A binding site that mixes aromatic and aliphatic side chains with charged groups and exposed backbone poses a double problem: a binder must cover the nonpolar surface without leaving polar groups buried and unpaired. Here the site belonged to an HNH nuclease domain-containing protein from Coriobacteriales, possibly a single domain of it, and the binder was a nanobody. All structures and binding effects described were calculated, and none was measured.

Target sequence: MIVPRYDWELDALLREQRKRNGHDRAFYNSARWRRLRARVLAEFHGESQYELGLEPSRYVPAETVHHVMHVDEYPGWALSEFALDADGNLIRNLIPLSHAAHDIAHGRFGKNVRAQAALTDEMW

Starting nanobody: QVQLVESGGGLVQAGGSLRLSCAASGNIGNLNIVGWYRQTPGSQRELVATIPSSNGRYAGNTNYVDSVKGRFTISGDNAKNTVYLQMSSLKPEDTAVYYCNLVEWNILDMKNTNYWGQGTQVTVSS

Residues are numbered sequentially along each chain, not by an antibody scheme. Substitutions always belong to the nanobody. Each mutant was made from, and compared with, the working design, meaning the best one up to that point.

## Mutant 1

Leu31→Phe + Asn112→Asp was predicted to weaken binding severely. Leu31 in CDR1 had rested against target Phe44 and Arg92, while Asn112 in CDR3 had touched target Ile91 and hydrogen-bonded to the Arg92 backbone. The mutant could not be placed reliably, so the effects of added bulk and added charge could not be separated.

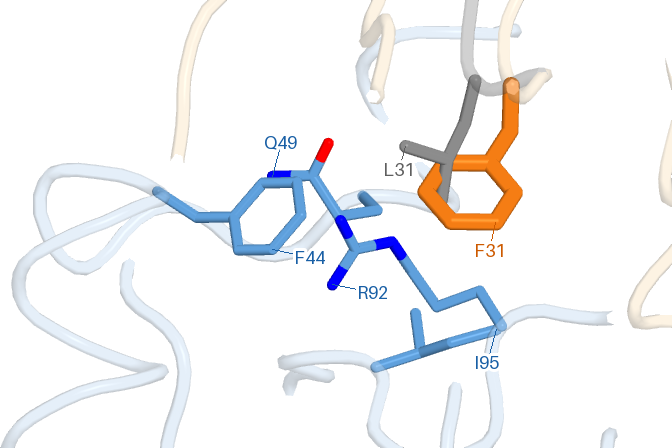
Leu31→Phe near target Phe44 and Arg92, with the old side chain in gray, the new one in orange and target residues in blue. Here and below, any dashes link polar atoms that lie close in one sampled model; only those that persist from model to model count as bonds in the text.

## Mutant 2

The predicted effect of Asn112→Thr was negative. Threonine still met target Ile91 but lost the hydrogen bond to the Arg92 backbone, and packing elsewhere loosened, including that of binder Tyr37 on target Asn89. Its shorter side chain probably could not reach where the amide had.

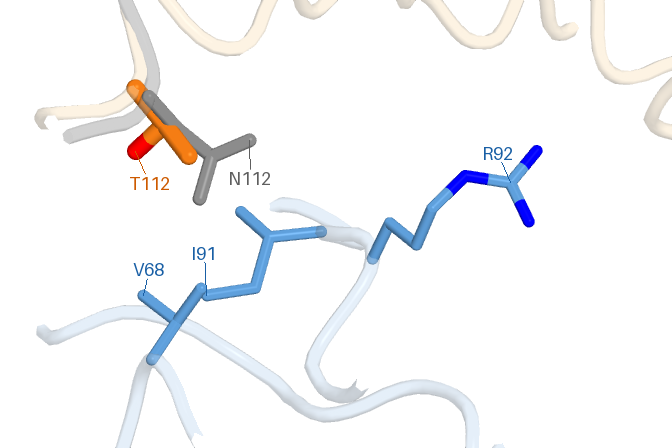
Asn112→Thr beside target Val68, Ile91 and Arg92.

## Mutant 3

With Pro52→Asn + Asn112→Tyr, the nanobody was predicted to bind more weakly. In CDR2, Pro52 had only grazed target Arg92, whereas Asn52 reached target Phe82. Tyr112 kept the Ile91 contact but, like threonine, lacked the backbone hydrogen bond. The nanobody also shifted, drawing its Trp105 away from target Gln49 and Tyr50.

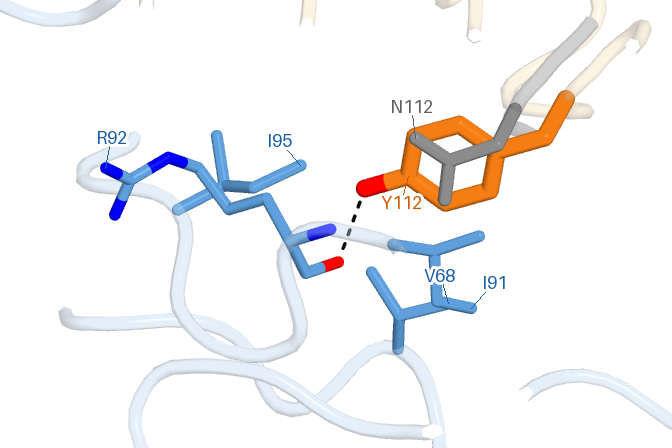
Asn112→Tyr with target Ile91, Arg92 and Ile95.

## Mutant 4

Pro52→Asp + Val103→Tyr + Ile107→Phe was predicted to weaken binding. Asp52 formed a salt bridge with target Arg92, and Tyr103 in CDR3 stayed on target Ile91. Phe107, in the same loop, kept target Tyr50 but exchanged Gly53 and Leu54 for Gln49. Binder Leu31, Ile33 and Asn112 each lost a nonpolar partner, which may have outweighed the new ion pair.

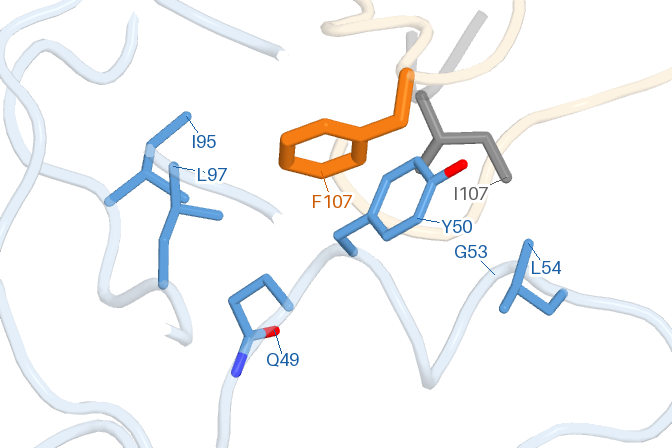
Ile107→Phe among target Gln49, Tyr50, Gly53 and Leu54.

## Mutant 5

Ser54→Arg was predicted to strengthen binding. This CDR2 serine had made no lasting contact, but arginine formed a salt bridge with target Glu43 and lay against Phe44, while binder Leu31 gained target Gln49. A long side chain with a charged tip suits adjacent aromatic and acidic residues, apparently enough to offset the like charge of nearby target Arg92. This mutant became the working design.

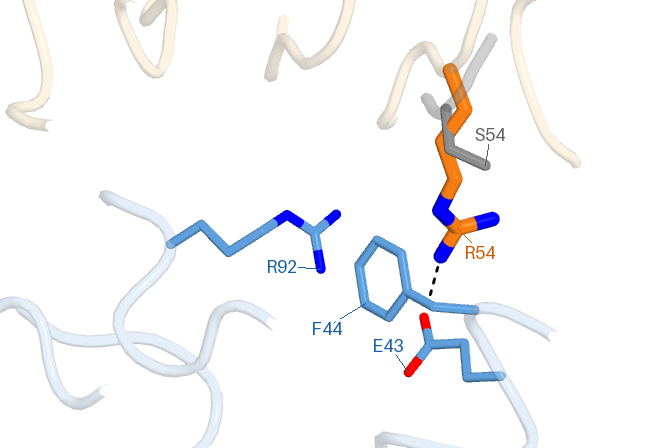
Ser54→Arg with target Glu43, Phe44 and Arg92.

## Mutant 6

Leu31→Ile had a strongly negative predicted effect. Leucine had fitted against target Phe44, Gln49 and Arg92, and its isomer yielded no dependable model of the complex. Since the two are similar in size and hydrophobicity, shape was the likely cause: isoleucine branches closer to the backbone and may have altered the loop.

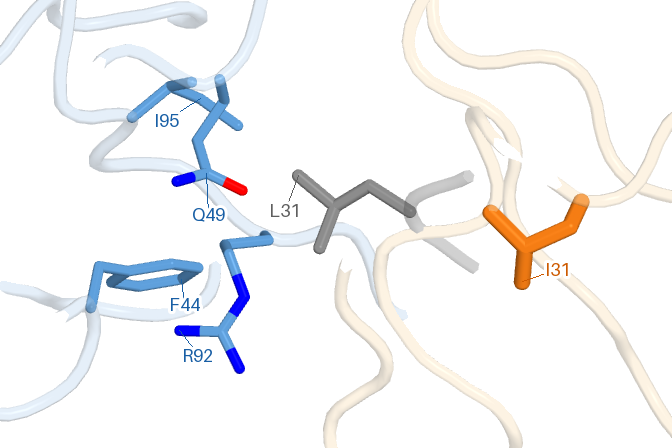
Leu31→Ile near target Phe44, Gln49 and Arg92.

## Mutant 7

The Ile107→Pro + Asn114→Val mutant was predicted to bind more tightly. Pro107 retained target Tyr50 and Gly53 but released Leu54. Val114 in CDR3 stayed against target Asn89, without the former hydrogen bonds to it and to Asp85. Binder Asn101 now hydrogen-bonded to Asn89, and framework Tyr64 paired with the backbone of target Met1. Proline may have stiffened the loop, although neither substitution was tested alone. Both were carried forward.

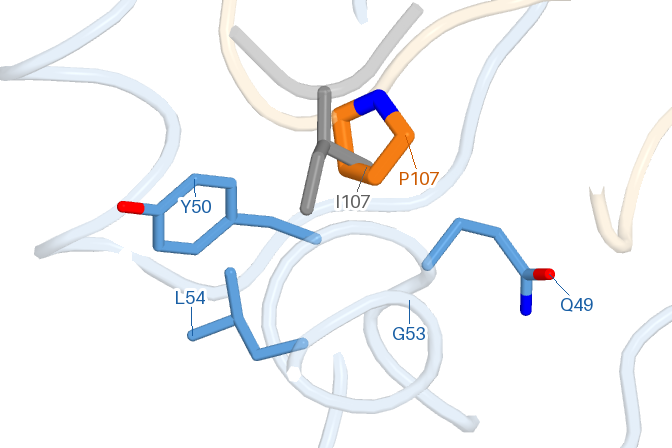
Ile107→Pro beside target Tyr50, Gly53 and Leu54.

## Mutant 8

Asn30→Gln + Thr50→Gly + Leu108→Phe left predicted binding essentially unchanged. Phe108 in CDR3 settled on target Leu54, which leucine had only brushed. However, glycine in CDR2 gave up most of the threonine's contact with target Leu90, and Gln30 in CDR1 lost an already marginal contact. Gains and losses may have cancelled, and the working design was retained.

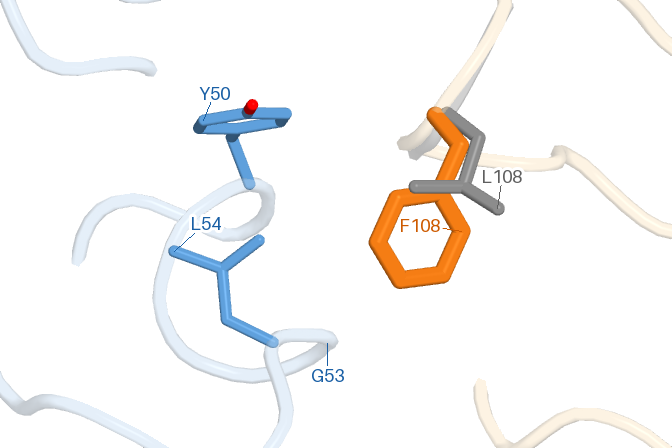
Leu108→Phe with target Tyr50, Gly53 and Leu54.

## Mutant 9

For Asn101→Glu + Asn112→Asp, the predicted effect was strongly negative. The two CDR3 amides had respectively hydrogen-bonded to target Asn89 and touched target Ile91, and no credible bound arrangement emerged without them. Burying carboxylates beside neutral residues is costly, which could explain both mutants containing Asp112, though it never appeared alone.

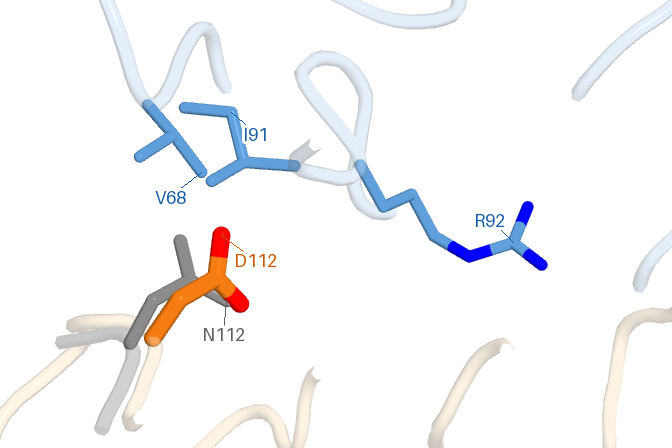
Asn112→Asp near target Val68, Ile91 and Arg92.

## Mutant 10

Leu31→Ile + Ile33→Val was predicted to weaken binding. Ile31 held none of leucine's contacts. Its CDR1 neighbor Ile33 had spanned target Phe82, Leu90, Ile91 and Arg92, but valine only skimmed Leu90 and Ile91 as the nanobody moved. Because Ile31 had been unfavorable by itself, the result said little about valine.

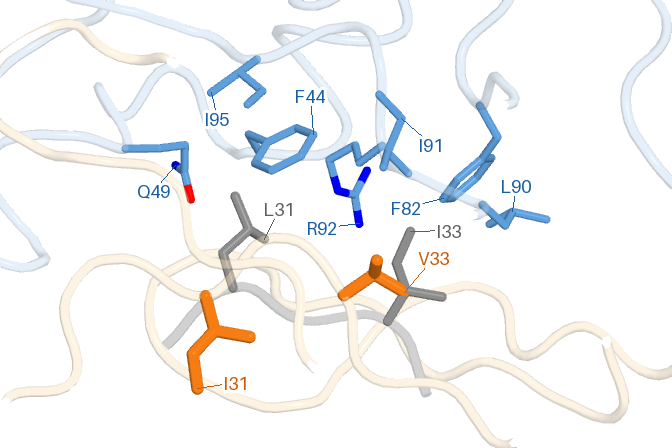
Leu31→Ile + Ile33→Val facing target Phe44, Phe82, Leu90, Ile91 and Arg92.

## Mutant 11

Ile33→Val + Asp109→Lys + Met110→Phe had a positive predicted effect. With Leu31 present, Val33 covered target Phe82, Leu90 and Ile91, relinquishing only Arg92. In CDR3, position 109 made no persistent contact with either charge. Phe110 kept target Tyr50, Ile104 and Ala105 and traded Ala101 for Leu97, while binder Trp105 moved from Gln49, Tyr50 and Leu97 toward target Val68. An aromatic ring plausibly suited this hydrophobic patch, but its contribution was not isolated. All three substitutions entered the working design.

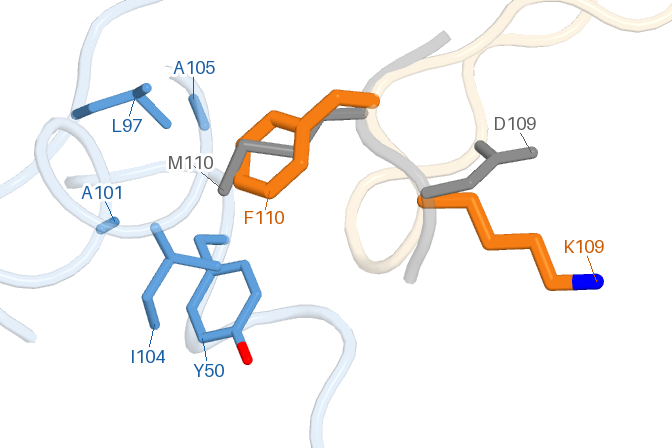
Asp109→Lys + Met110→Phe with target Tyr50, Leu97, Ile104 and Ala105.

## Mutant 12

Pro52→Met + Val114→Gln was predicted to bind far more weakly. Pro52 had by now come to rest on target Phe82, and Val114 on target Asn89. Both compact residues gave way to long, flexible ones, but the modelled complex was too uncertain to show which mattered.

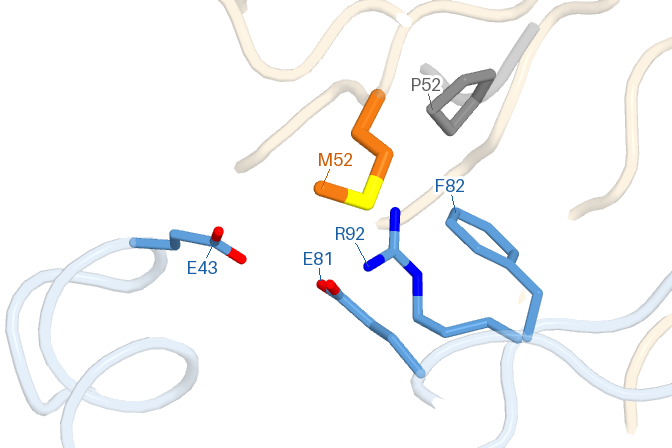
Pro52→Met near target Glu81, Phe82 and Arg92.

## Mutant 13

A large negative effect was predicted for Val33→Trp. Tryptophan still touched target Phe82 and Leu90 but lost Ile91, and binder Tyr37, Thr50 and Pro52 lost their packing on target Asn89, Leu90 and Phe82, respectively. The indole was probably too large for a space that accepted valine or isoleucine, and so displaced its neighbors.

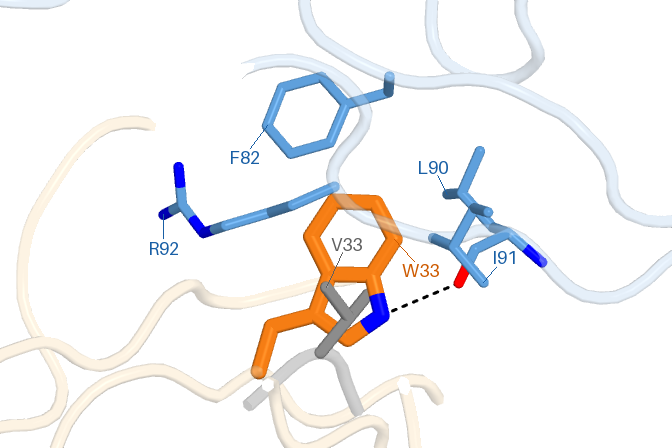
Val33→Trp against target Phe82, Leu90, Ile91 and Arg92.

## Mutant 14

Leu31→Ile + Arg54→His + Asn101→Leu was predicted to weaken binding greatly. This time Ile31 reached target Phe44, Gln49 and Arg92, and His54 touched Glu43 and Phe44 while hydrogen-bonding to Arg92. Leu101 met target Asn89 but could not hydrogen-bond to it, and binder Tyr37 lost both Asn89 and its bond to the target Leu90 backbone. Those polar losses may have contributed, but the largely preserved local packing did not explain so great a decline.

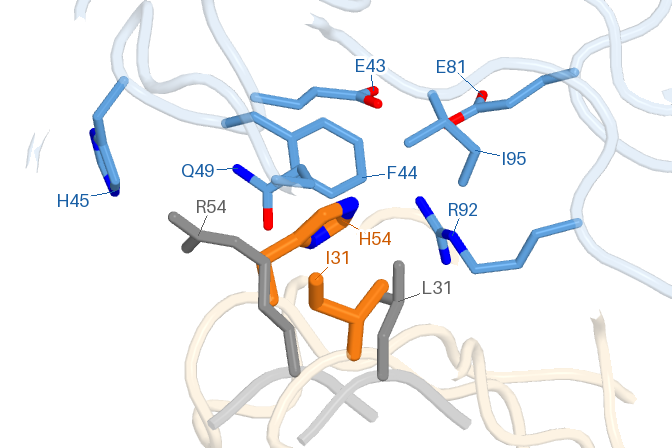
Leu31→Ile + Arg54→His with target Glu43, Phe44, Gln49 and Arg92.

## Mutant 15

The predicted effect of Val103→Tyr + Pro107→Val + Leu108→Met was strongly negative. These CDR3 positions had contacted target Ile91, Gly53, and the Tyr50, Gly53 and Leu54 patch, respectively. No trustworthy placement was obtained. Crowding at position 103 or a more flexible loop were possible causes, but neither could be established.

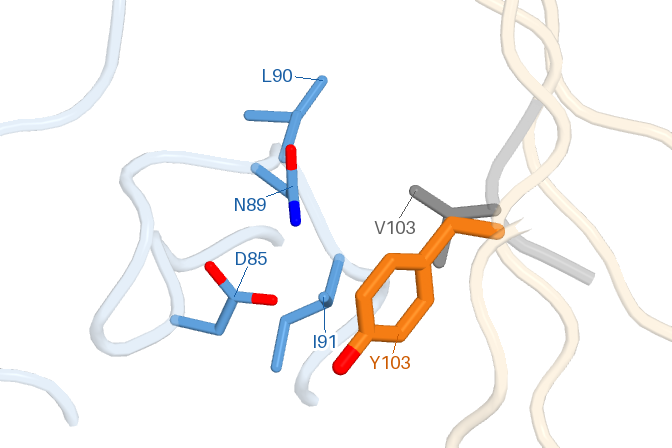
Val103→Tyr near target Asn89, Leu90 and Ile91.

## Mutant 16

Val33→Ile + Leu108→Arg + Phe110→Met was predicted to bind more weakly. Ile33 regained target Arg92, and Met110 exchanged target Ile104 for Ala101. Arg108 only grazed target Tyr50 and Gly53 and left Leu54, all of which leucine had covered. A charged group probably suited this uncharged patch poorly, although the two reversions may also have contributed.

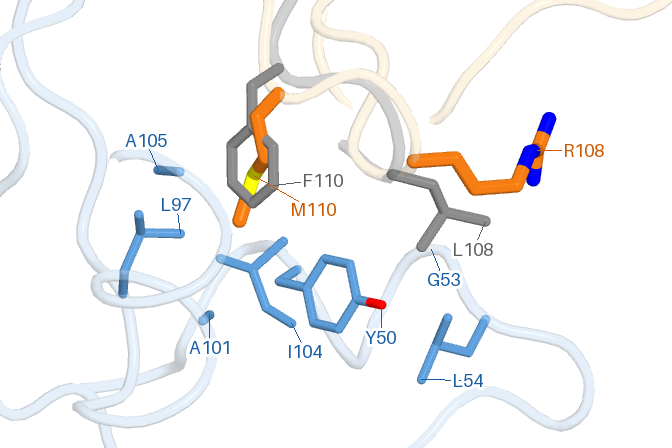
Leu108→Arg + Phe110→Met among target Tyr50, Leu54, Leu97 and Ile104.

## The resulting design

Mutant 11 was the best overall and was predicted to bind far more tightly than the starting nanobody, with a confidently modelled interface. It carried Ile33→Val + Ser54→Arg + Ile107→Pro + Asp109→Lys + Met110→Phe + Asn114→Val.

Final sequence: QVQLVESGGGLVQAGGSLRLSCAASGNIGNLNVVGWYRQTPGSQRELVATIPSRNGRYAGNTNYVDSVKGRFTISGDNAKNTVYLQMSSLKPEDTAVYYCNLVEWNPLKFKNTVYWGQGTQVTVSS

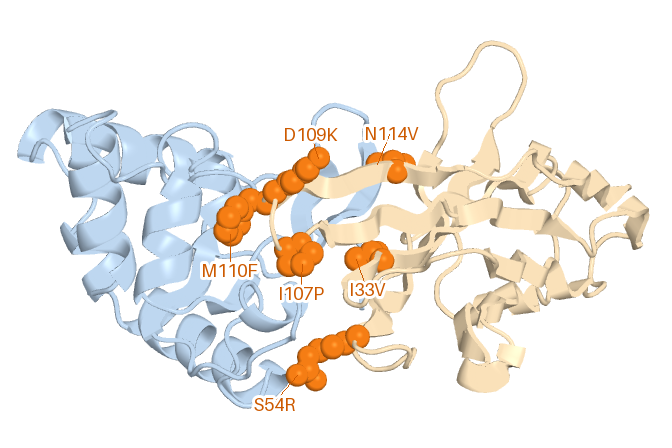
The final complex, with the target in pale blue, the nanobody in pale orange and the side chains that differ from the start as orange spheres.

The predictions favored compact side chains along the target strands bearing Phe82 and Asn89 to Ile91: binder Val33, Thr50, Pro52, Val103 and Val114. Polar anchors accompanied them, with binder Tyr37 bonding to the Leu90 backbone, Asn101 to Asn89, and framework Thr62 and Tyr64 pairing with the backbone of the target's N-terminus.

At target Phe44, they favored leucine at position 31 and arginine at 54. Arg54 was the only substitution predicted to help by itself, although the final model retained its Phe44 packing and not its salt bridge. On the hydrophobic surface spanning target Tyr50, Gly53, Leu54, Val68, Ile95, Leu97 and Ile104, they favored a nonpolar CDR3 of Trp105, Pro107, Leu108 and Phe110.

The clearest changes to avoid, each predicted to weaken binding on its own, were isoleucine at 31, tryptophan at 33 and threonine at 112, where no mutant lacking the asparagine improved. Evidence from combined substitutions also argued, less firmly, against carboxylates at 101 and 112, tyrosine at 103 and arginine at 108.